Mutational analysis of a nanobody against ribosome modulation factor

The target was ribosome modulation factor from Spartinivicinus.

Target sequence: MTKKEAPDQSDTSEMGECSLDDLTNAYQQGYQAGIRTIFNLPPYQHKRLAAAWLAGFDDGLHQYELSISAA

Starting nanobody, numbered sequentially: QVQLQESGGGLVQAGGSLRLSCAASGSISSIRIVGWYRQAPGKLRELVAAIYRRGITQYADSVKGRFTISRDNAKNTVYLQMNSLKAEDTAVYYCNAFVREGFTADIYWGQGTQVTVSS

Modelled complex:
């Protein structure tokens, strides 16, 4: 009886594929945290979603910095 | 690729001080944010302090006035100076770097360093 282990379709390959909608939502959440200077961990274990969140945060914080310099 | 090495953890009495170091190597010009996080047993990992490009810093409310994050660019090292330590500061402290080049972004973690504050 062979059996086996099927090709991995679970999140052990690092949380599987993310949809474009998921990446967009993660970025937008990060951006809102950045513009509001709310410092937390990205709320994602998935590396690509966490990176998208942090990219949004980086952009939002930059926008915050511009807004206080203009004021 | 970025590698992060934490050091400076240990045992210290309440009221004491400790300085953590996070030395970065590899593609260090792409680092945008360096942060210190901590996790105590049975608790969620939390942000302690972060330093951003252009030197902006942020702190968790629980450490404001006691901890200072700083950067030495010549040594590619970020420090967390921890003063007036309390038992509640006992945790594993992790260094984290967010890197970005163009539209690519990545996160790197150090291995962690234990800080234990005894009464």
């Amino acid at each position: 009886m062979t059996k086996k282990e099927a090709p991995d379709q679970s999140d052990t390959s690092e949380m599987g594929e993310c949809s474009l909608d998921d990446l967009t939502n993660a970025y937008q959440q990060g951006y809102q945290a950045g513009i509001r200077t709310i410092f937390n961990l990205p709320p994602y274990q998935h590396k690509r979603l966490a990176a998208a969140w942090l990219a949004g945060f980086d952009d939002g914080l930059h926008q915050y910095e511009l807004s206080i310099s203009a004021a | 690729q970025v590698q992060l090495q934490e050091s400076g953890g240990g045992l210290v009495q309440a009221g004491g001080s400790l300085r953590l170091s996070c030395a970065a190597s590899g593609s260090i010009s792409s680092i945008r944010i360096v942060g210190w996080y901590r996790q105590a047993p049975g608790k969620l990992r939390e942000l302690v302090a972060a330093i951003y490009r252009r030197g902006i810093t942020q702190y968790a409310d629980s450490v404001k006035g006691r901890f200072t994050i700083s950067r030495d660019n010549a040594k590619n090292t970020v420090y967390l100076q921890m003063n007036s330590l309390k038992a509640e500061d006992t945790a594993v402290y992790y260094c984290n770097a967010f890197v970005r080049e163009g539209f690519t972004a990545d996160i790197y973690w150090g291995q962690g360093t234990q800080v234990t504050v005894s009464s």

All structures and binding effects reported here were computed, not measured.

The first candidate, phenylalanine 98 to valine with arginine 100 to tyrosine, was predicted to bind worse than its parent, the starting nanobody. In the parent's CDR3, Phe98 lay against target Leu54, Ala55 and Asp58, while Arg100 formed salt bridges with target Asp58 and Asp59. The candidate could not be placed reliably, so lost packing and lost charge were both possible causes.

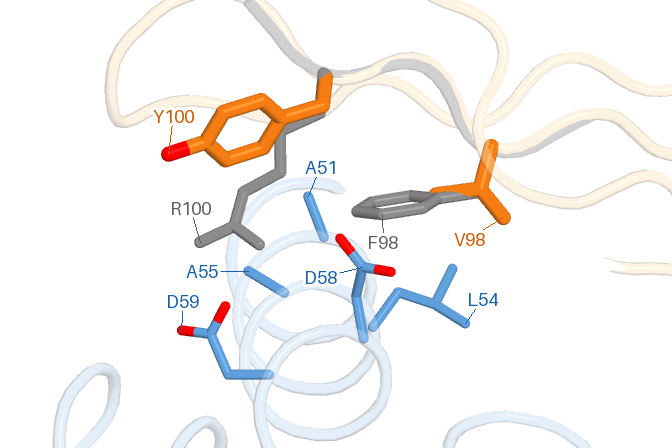
Phenylalanine 98 to valine and arginine 100 to tyrosine, overlaid on the parent's pose near target Leu54, Asp58 and Asp59, with old side chains gray, new ones orange and target residues blue. In every panel, a dashed line is a polar contact in that particular model; the text counts only contacts that most of the models share.

Introducing phenylalanine 98 to glycine alone loosened the predicted grip on the target. No dependable pose emerged, but glycine has no side chain and presumably left the helical surface around target Leu54 uncovered.

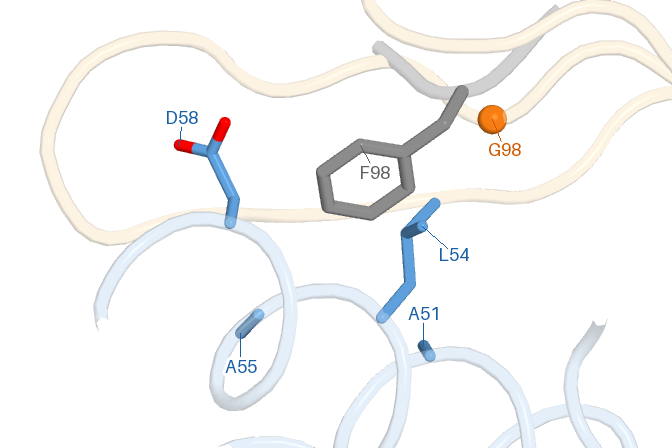
Phenylalanine 98 to glycine, beside target Leu54, Ala55 and Asp58.

The binder was next altered by alanine 50 to proline and phenylalanine 98 to leucine, which greatly tightened its predicted grip. In CDR2, Ala50 had only grazed target Phe39, whereas the proline ring packed against it. Leu98 kept only the contact with target Leu54. Binder Arg54, Ile56 and Ala105 gained contacts, although binder Asp106 lost its salt bridge to target Lys47. A better nonpolar fit at either mutated site could explain the gain, and both mutations were carried forward.

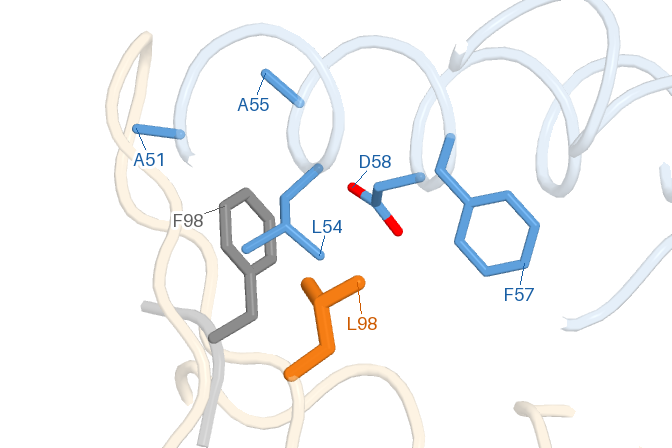
Phenylalanine 98 to leucine, beside target Leu54, Phe57 and Asp58.

With tyrosine 52 to leucine and arginine 100 to lysine in place, the binder was predicted to fall far short of the new parent. Leu52 kept the CDR2 contacts with target Leu61 and Glu65 and added Phe39. Lys100 still paired with target Asp59 but lost the salt bridge to Asp58 and a hydrogen bond to the Ala55 backbone. Lysine's single amine may have been unable to replace arginine's broad guanidinium group, though the mutations were not separated.

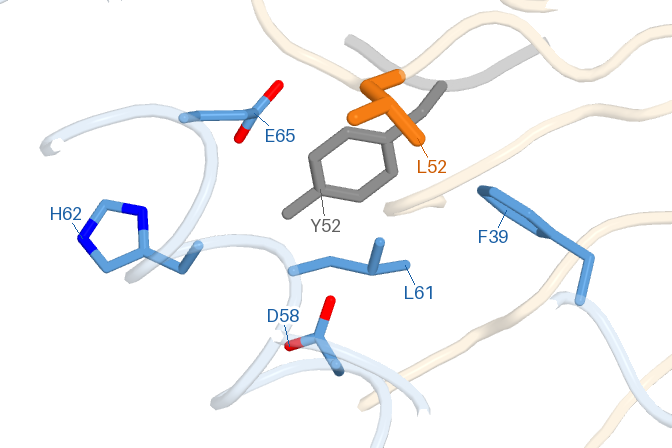
Tyrosine 52 to leucine, beside target Phe39, Leu61 and Glu65.

Upon mutation of arginine 100 to tyrosine and isoleucine 107 to phenylalanine, the complex was predicted to form far less readily. Tyrosine could not supply arginine's charge, and phenylalanine may have disturbed the site where CDR3 Ile107 met target Pro42 and Leu54. Without a trustworthy pose, both explanations remained tentative.

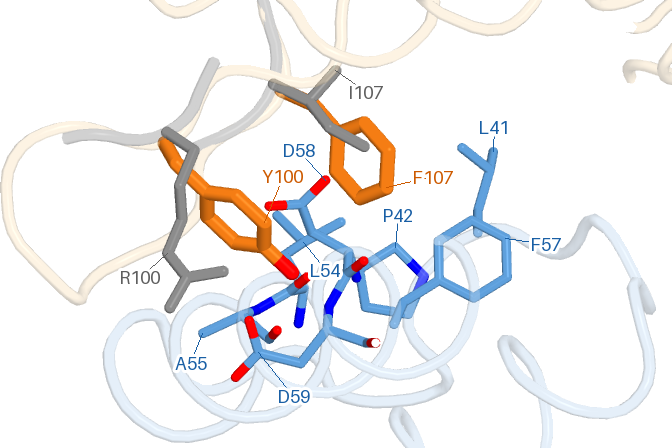
Arginine 100 to tyrosine and isoleucine 107 to phenylalanine, overlaid on the parent's pose near target Pro42, Leu54, Asp58 and Asp59.

The candidate combining arginine 32 to lysine with aspartate 106 to glutamate was judged far worse than the parent in predicted binding. Arg32 in CDR1 had formed a salt bridge with target Asp58, while binder Asp106 had made little contact. The new pose was uncertain, but both charges were conserved, suggesting that side-chain shape or reach mattered.

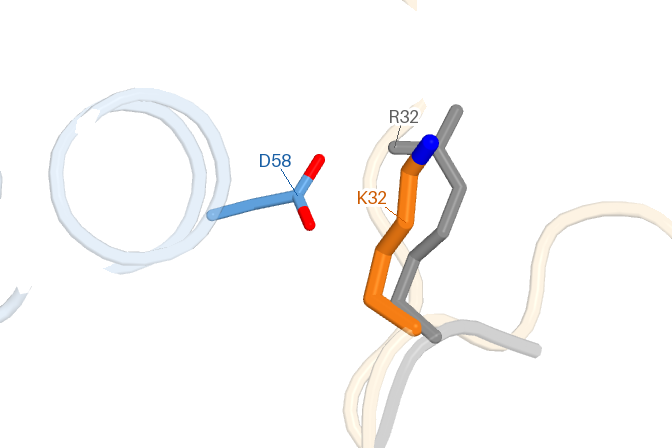
Arginine 32 to lysine, overlaid on the parent's pose near target Asp58.

Grafting isoleucine 33 to valine and arginine 54 to glycine onto the parent improved its predicted grip. In CDR1, the shorter Val33 kept target Phe39 but gave up Phe57 and Leu61, and in CDR2, Gly54 scarcely reached target Glu65, on which arginine had rested. Meanwhile, binder Gln58 gained a hydrogen bond to target Thr37, and binder Leu98 and Arg100 gained packing on target Phe57 and Asp58, respectively. The smaller side chains may have let neighboring residues settle closer. Both mutations were retained.

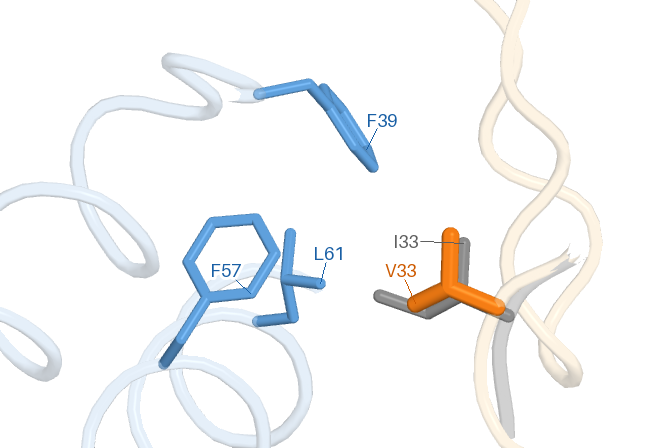
Isoleucine 33 to valine, beside target Phe39, Phe57 and Leu61.

The binder was then altered by tyrosine 52 to serine, and its modelled grip tightened. Tyr52 had hydrogen bonded to target Asp58 and leaned on Leu61 and His62. Ser52 instead hydrogen bonded to target Glu65, as did the backbone of binder Gly54, suggesting that a small hydroxyl side chain let CDR2 engage this carboxylate. This candidate became the parent.

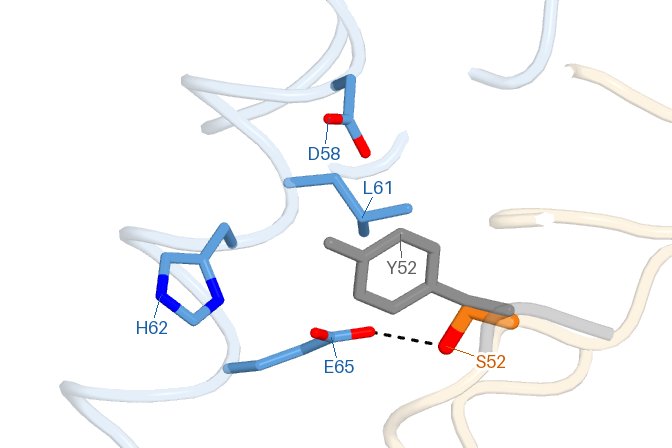
Tyrosine 52 to serine, beside target Asp58, Leu61, His62 and Glu65.

With leucine 98 to phenylalanine and isoleucine 107 to leucine, the binder was predicted to underperform the parent. Both positions kept their partners and Phe98 added target Asp58, while binder Ala105 lost target Ala55. These small shifts did not clearly explain the decline.

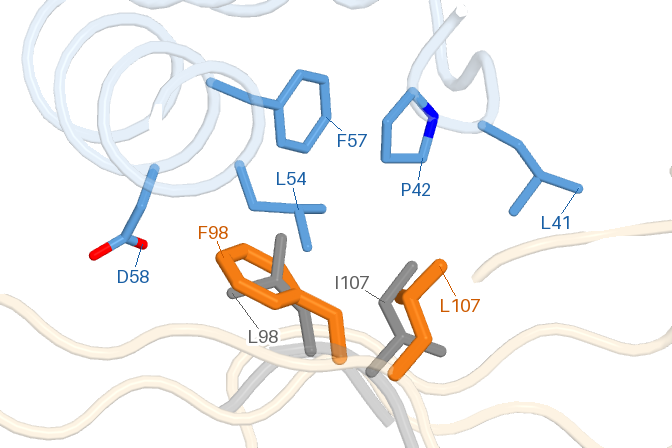
Leucine 98 to phenylalanine and isoleucine 107 to leucine, beside target Pro42, Leu54, Phe57 and Asp58.

After mutation of serine 52 to aspartate and arginine 100 to alanine, the complex was expected to form much less readily. No reliable pose was obtained. Binder Asp52 would plausibly repel target Glu65, and binder Ala100 could form neither salt bridge to the target's aspartates.

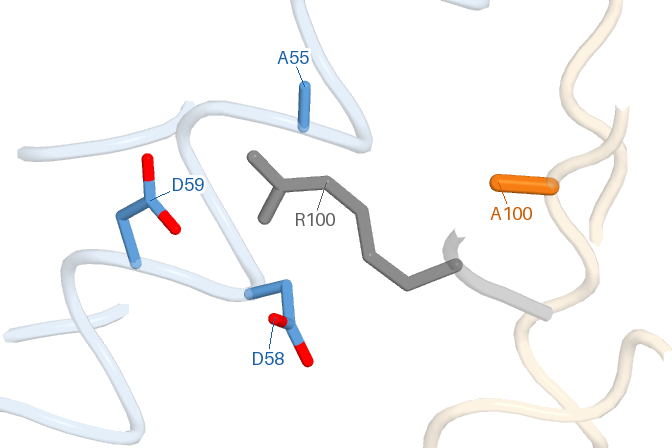
Arginine 100 to alanine, beside target Ala55, Asp58 and Asp59.

The candidate carrying arginine 53 to alanine and isoleucine 107 to leucine was judged about equivalent to the parent in predicted binding. CDR2 position 53 only brushed target Glu65 with either side chain, so arginine apparently contributed little there. Leu107 held target Leu54 but lost Pro42. The parent was kept.

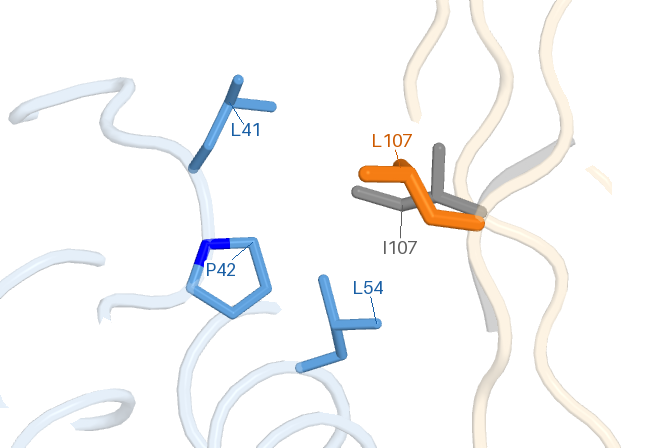
Isoleucine 107 to leucine, beside target Leu41, Pro42 and Leu54.

Introducing leucine 98 to tryptophan left the predicted grip essentially unchanged. The indole retained target Leu54 and Phe57 and also reached Phe39, Asn40 and Trp53. However, binder Gly54 lost its hydrogen bond to target Glu65 and binder Ala105 lost target Ala55, perhaps offsetting the added packing. The mutation was not adopted.

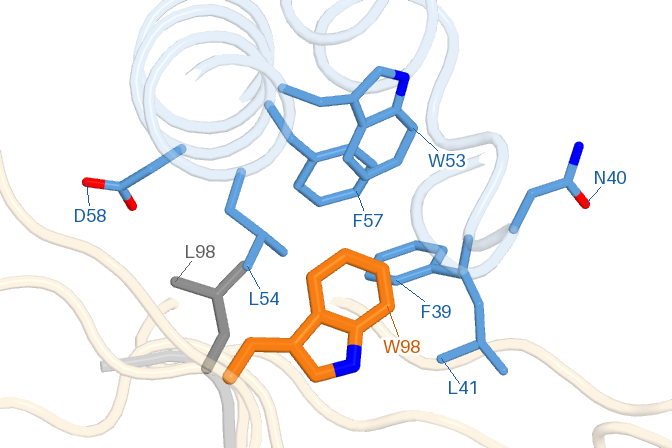
Leucine 98 to tryptophan, beside target Phe39, Asn40, Trp53, Leu54 and Phe57.

When the binder was altered by leucine 98 to phenylalanine alone, its computed grip loosened. The same two contacts were lost as with tryptophan, but the ring added only the charged target Asp58, probably poorer compensation than the aromatic partners that tryptophan had found.

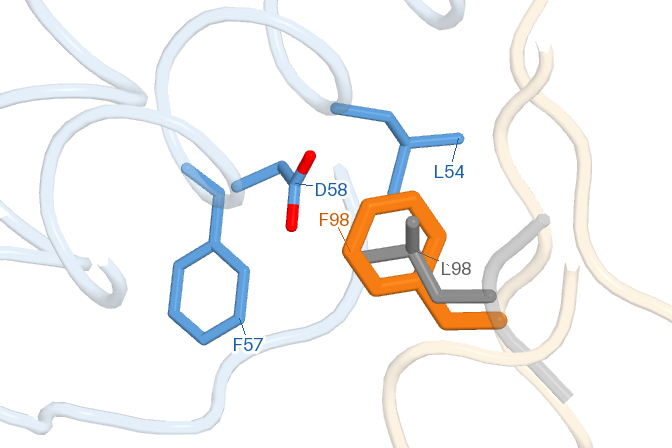
Leucine 98 to phenylalanine, beside target Leu54, Phe57 and Asp58.

With proline 50 to alanine and arginine 100 to tyrosine in place, the binder fell far below the parent in predicted binding. Ala50 still touched target Phe39, but binder Leu47 no longer did, and binder Gln58 lost its hydrogen bonds to target Thr37. Tyr100 merely rested on target Asp58, without salt bridges. Either region could have contributed.

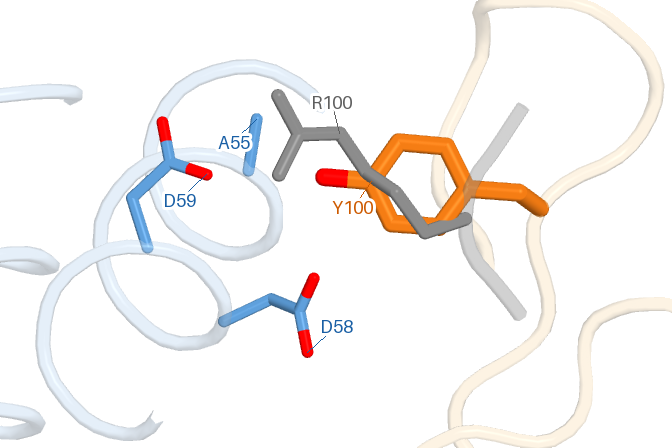
Arginine 100 to tyrosine, beside target Ala55, Asp58 and Asp59.

Upon mutation of valine 33 to isoleucine and arginine 100 to tyrosine, the complex was predicted to form far less readily. Ile33 made no stable contact, whereas valine had met target Phe39. Tyr100 touched target Leu54 and hydrogen bonded to Asp58, probably a weak substitute for arginine's pairing with both aspartates.

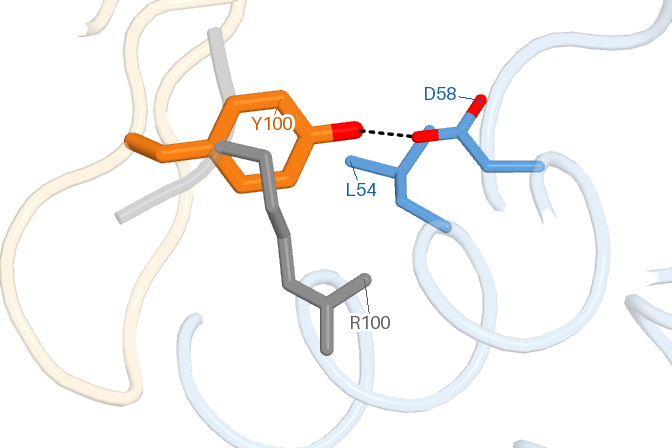
Arginine 100 to tyrosine, with the parent overlaid on the new pose near target Leu54 and Asp58.

The candidate with serine 52 to histidine and arginine 100 to asparagine was predicted to bind far worse than the parent. Its placement was unresolved, but histidine may have disrupted serine's hydrogen bond to target Glu65, and the short, neutral asparagine could not reproduce arginine's salt bridges.

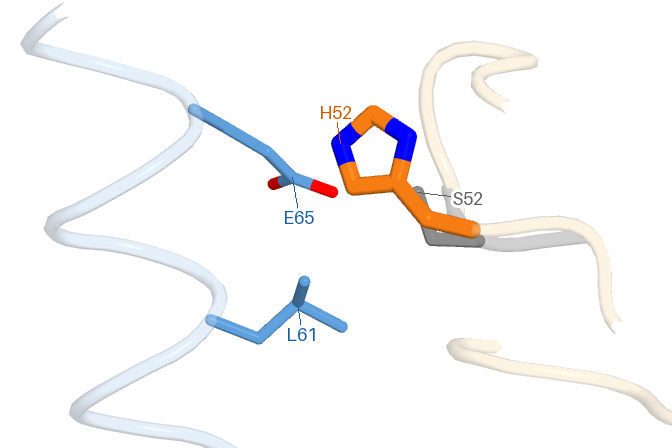
Serine 52 to histidine, overlaid on the parent's pose near target Leu61 and Glu65.

The best design overall was the parent established by tyrosine 52 to serine, which differed from the start at Val33, Pro50, Ser52, Gly54 and Leu98. Its interface was modelled with confidence, and it was predicted to bind far better than the starting nanobody.

Final sequence: QVQLQESGGGLVQAGGSLRLSCAASGSISSIRVVGWYRQAPGKLRELVAPISRGGITQYADSVKGRFTISRDNAKNTVYLQMNSLKAEDTAVYYCNALVREGFTADIYWGQGTQVTVSS

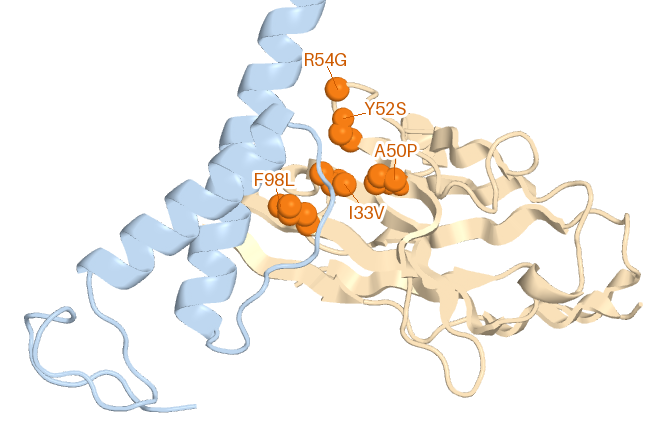
The final complex, with the target pale blue, the binder pale orange and side chains that differ from the start as orange spheres.

Overall, the predictions favored arginines facing the target's acidic helix, with binder Arg100 spanning target Asp58 and Asp59 and binder Arg32 also engaging Asp58. They favored nonpolar side chains at binder positions 33, 47, 50 and 56 around target Phe39, and at 98, 105 and 107 around target Leu54, while framework Tyr37 and Trp109 covered target Leu41. Small CDR2 residues, Ser52 and Gly54, supplied hydrogen bonds to target Glu65, and binder Gln58 did so to target Thr37.

The predictions disfavored glycine and phenylalanine at binder position 98, where leucine sufficed and tryptophan's extra contacts brought no gain. Every candidate that replaced Arg100 or Arg32, even with lysine, was predicted to bind worse, although each also carried a second mutation.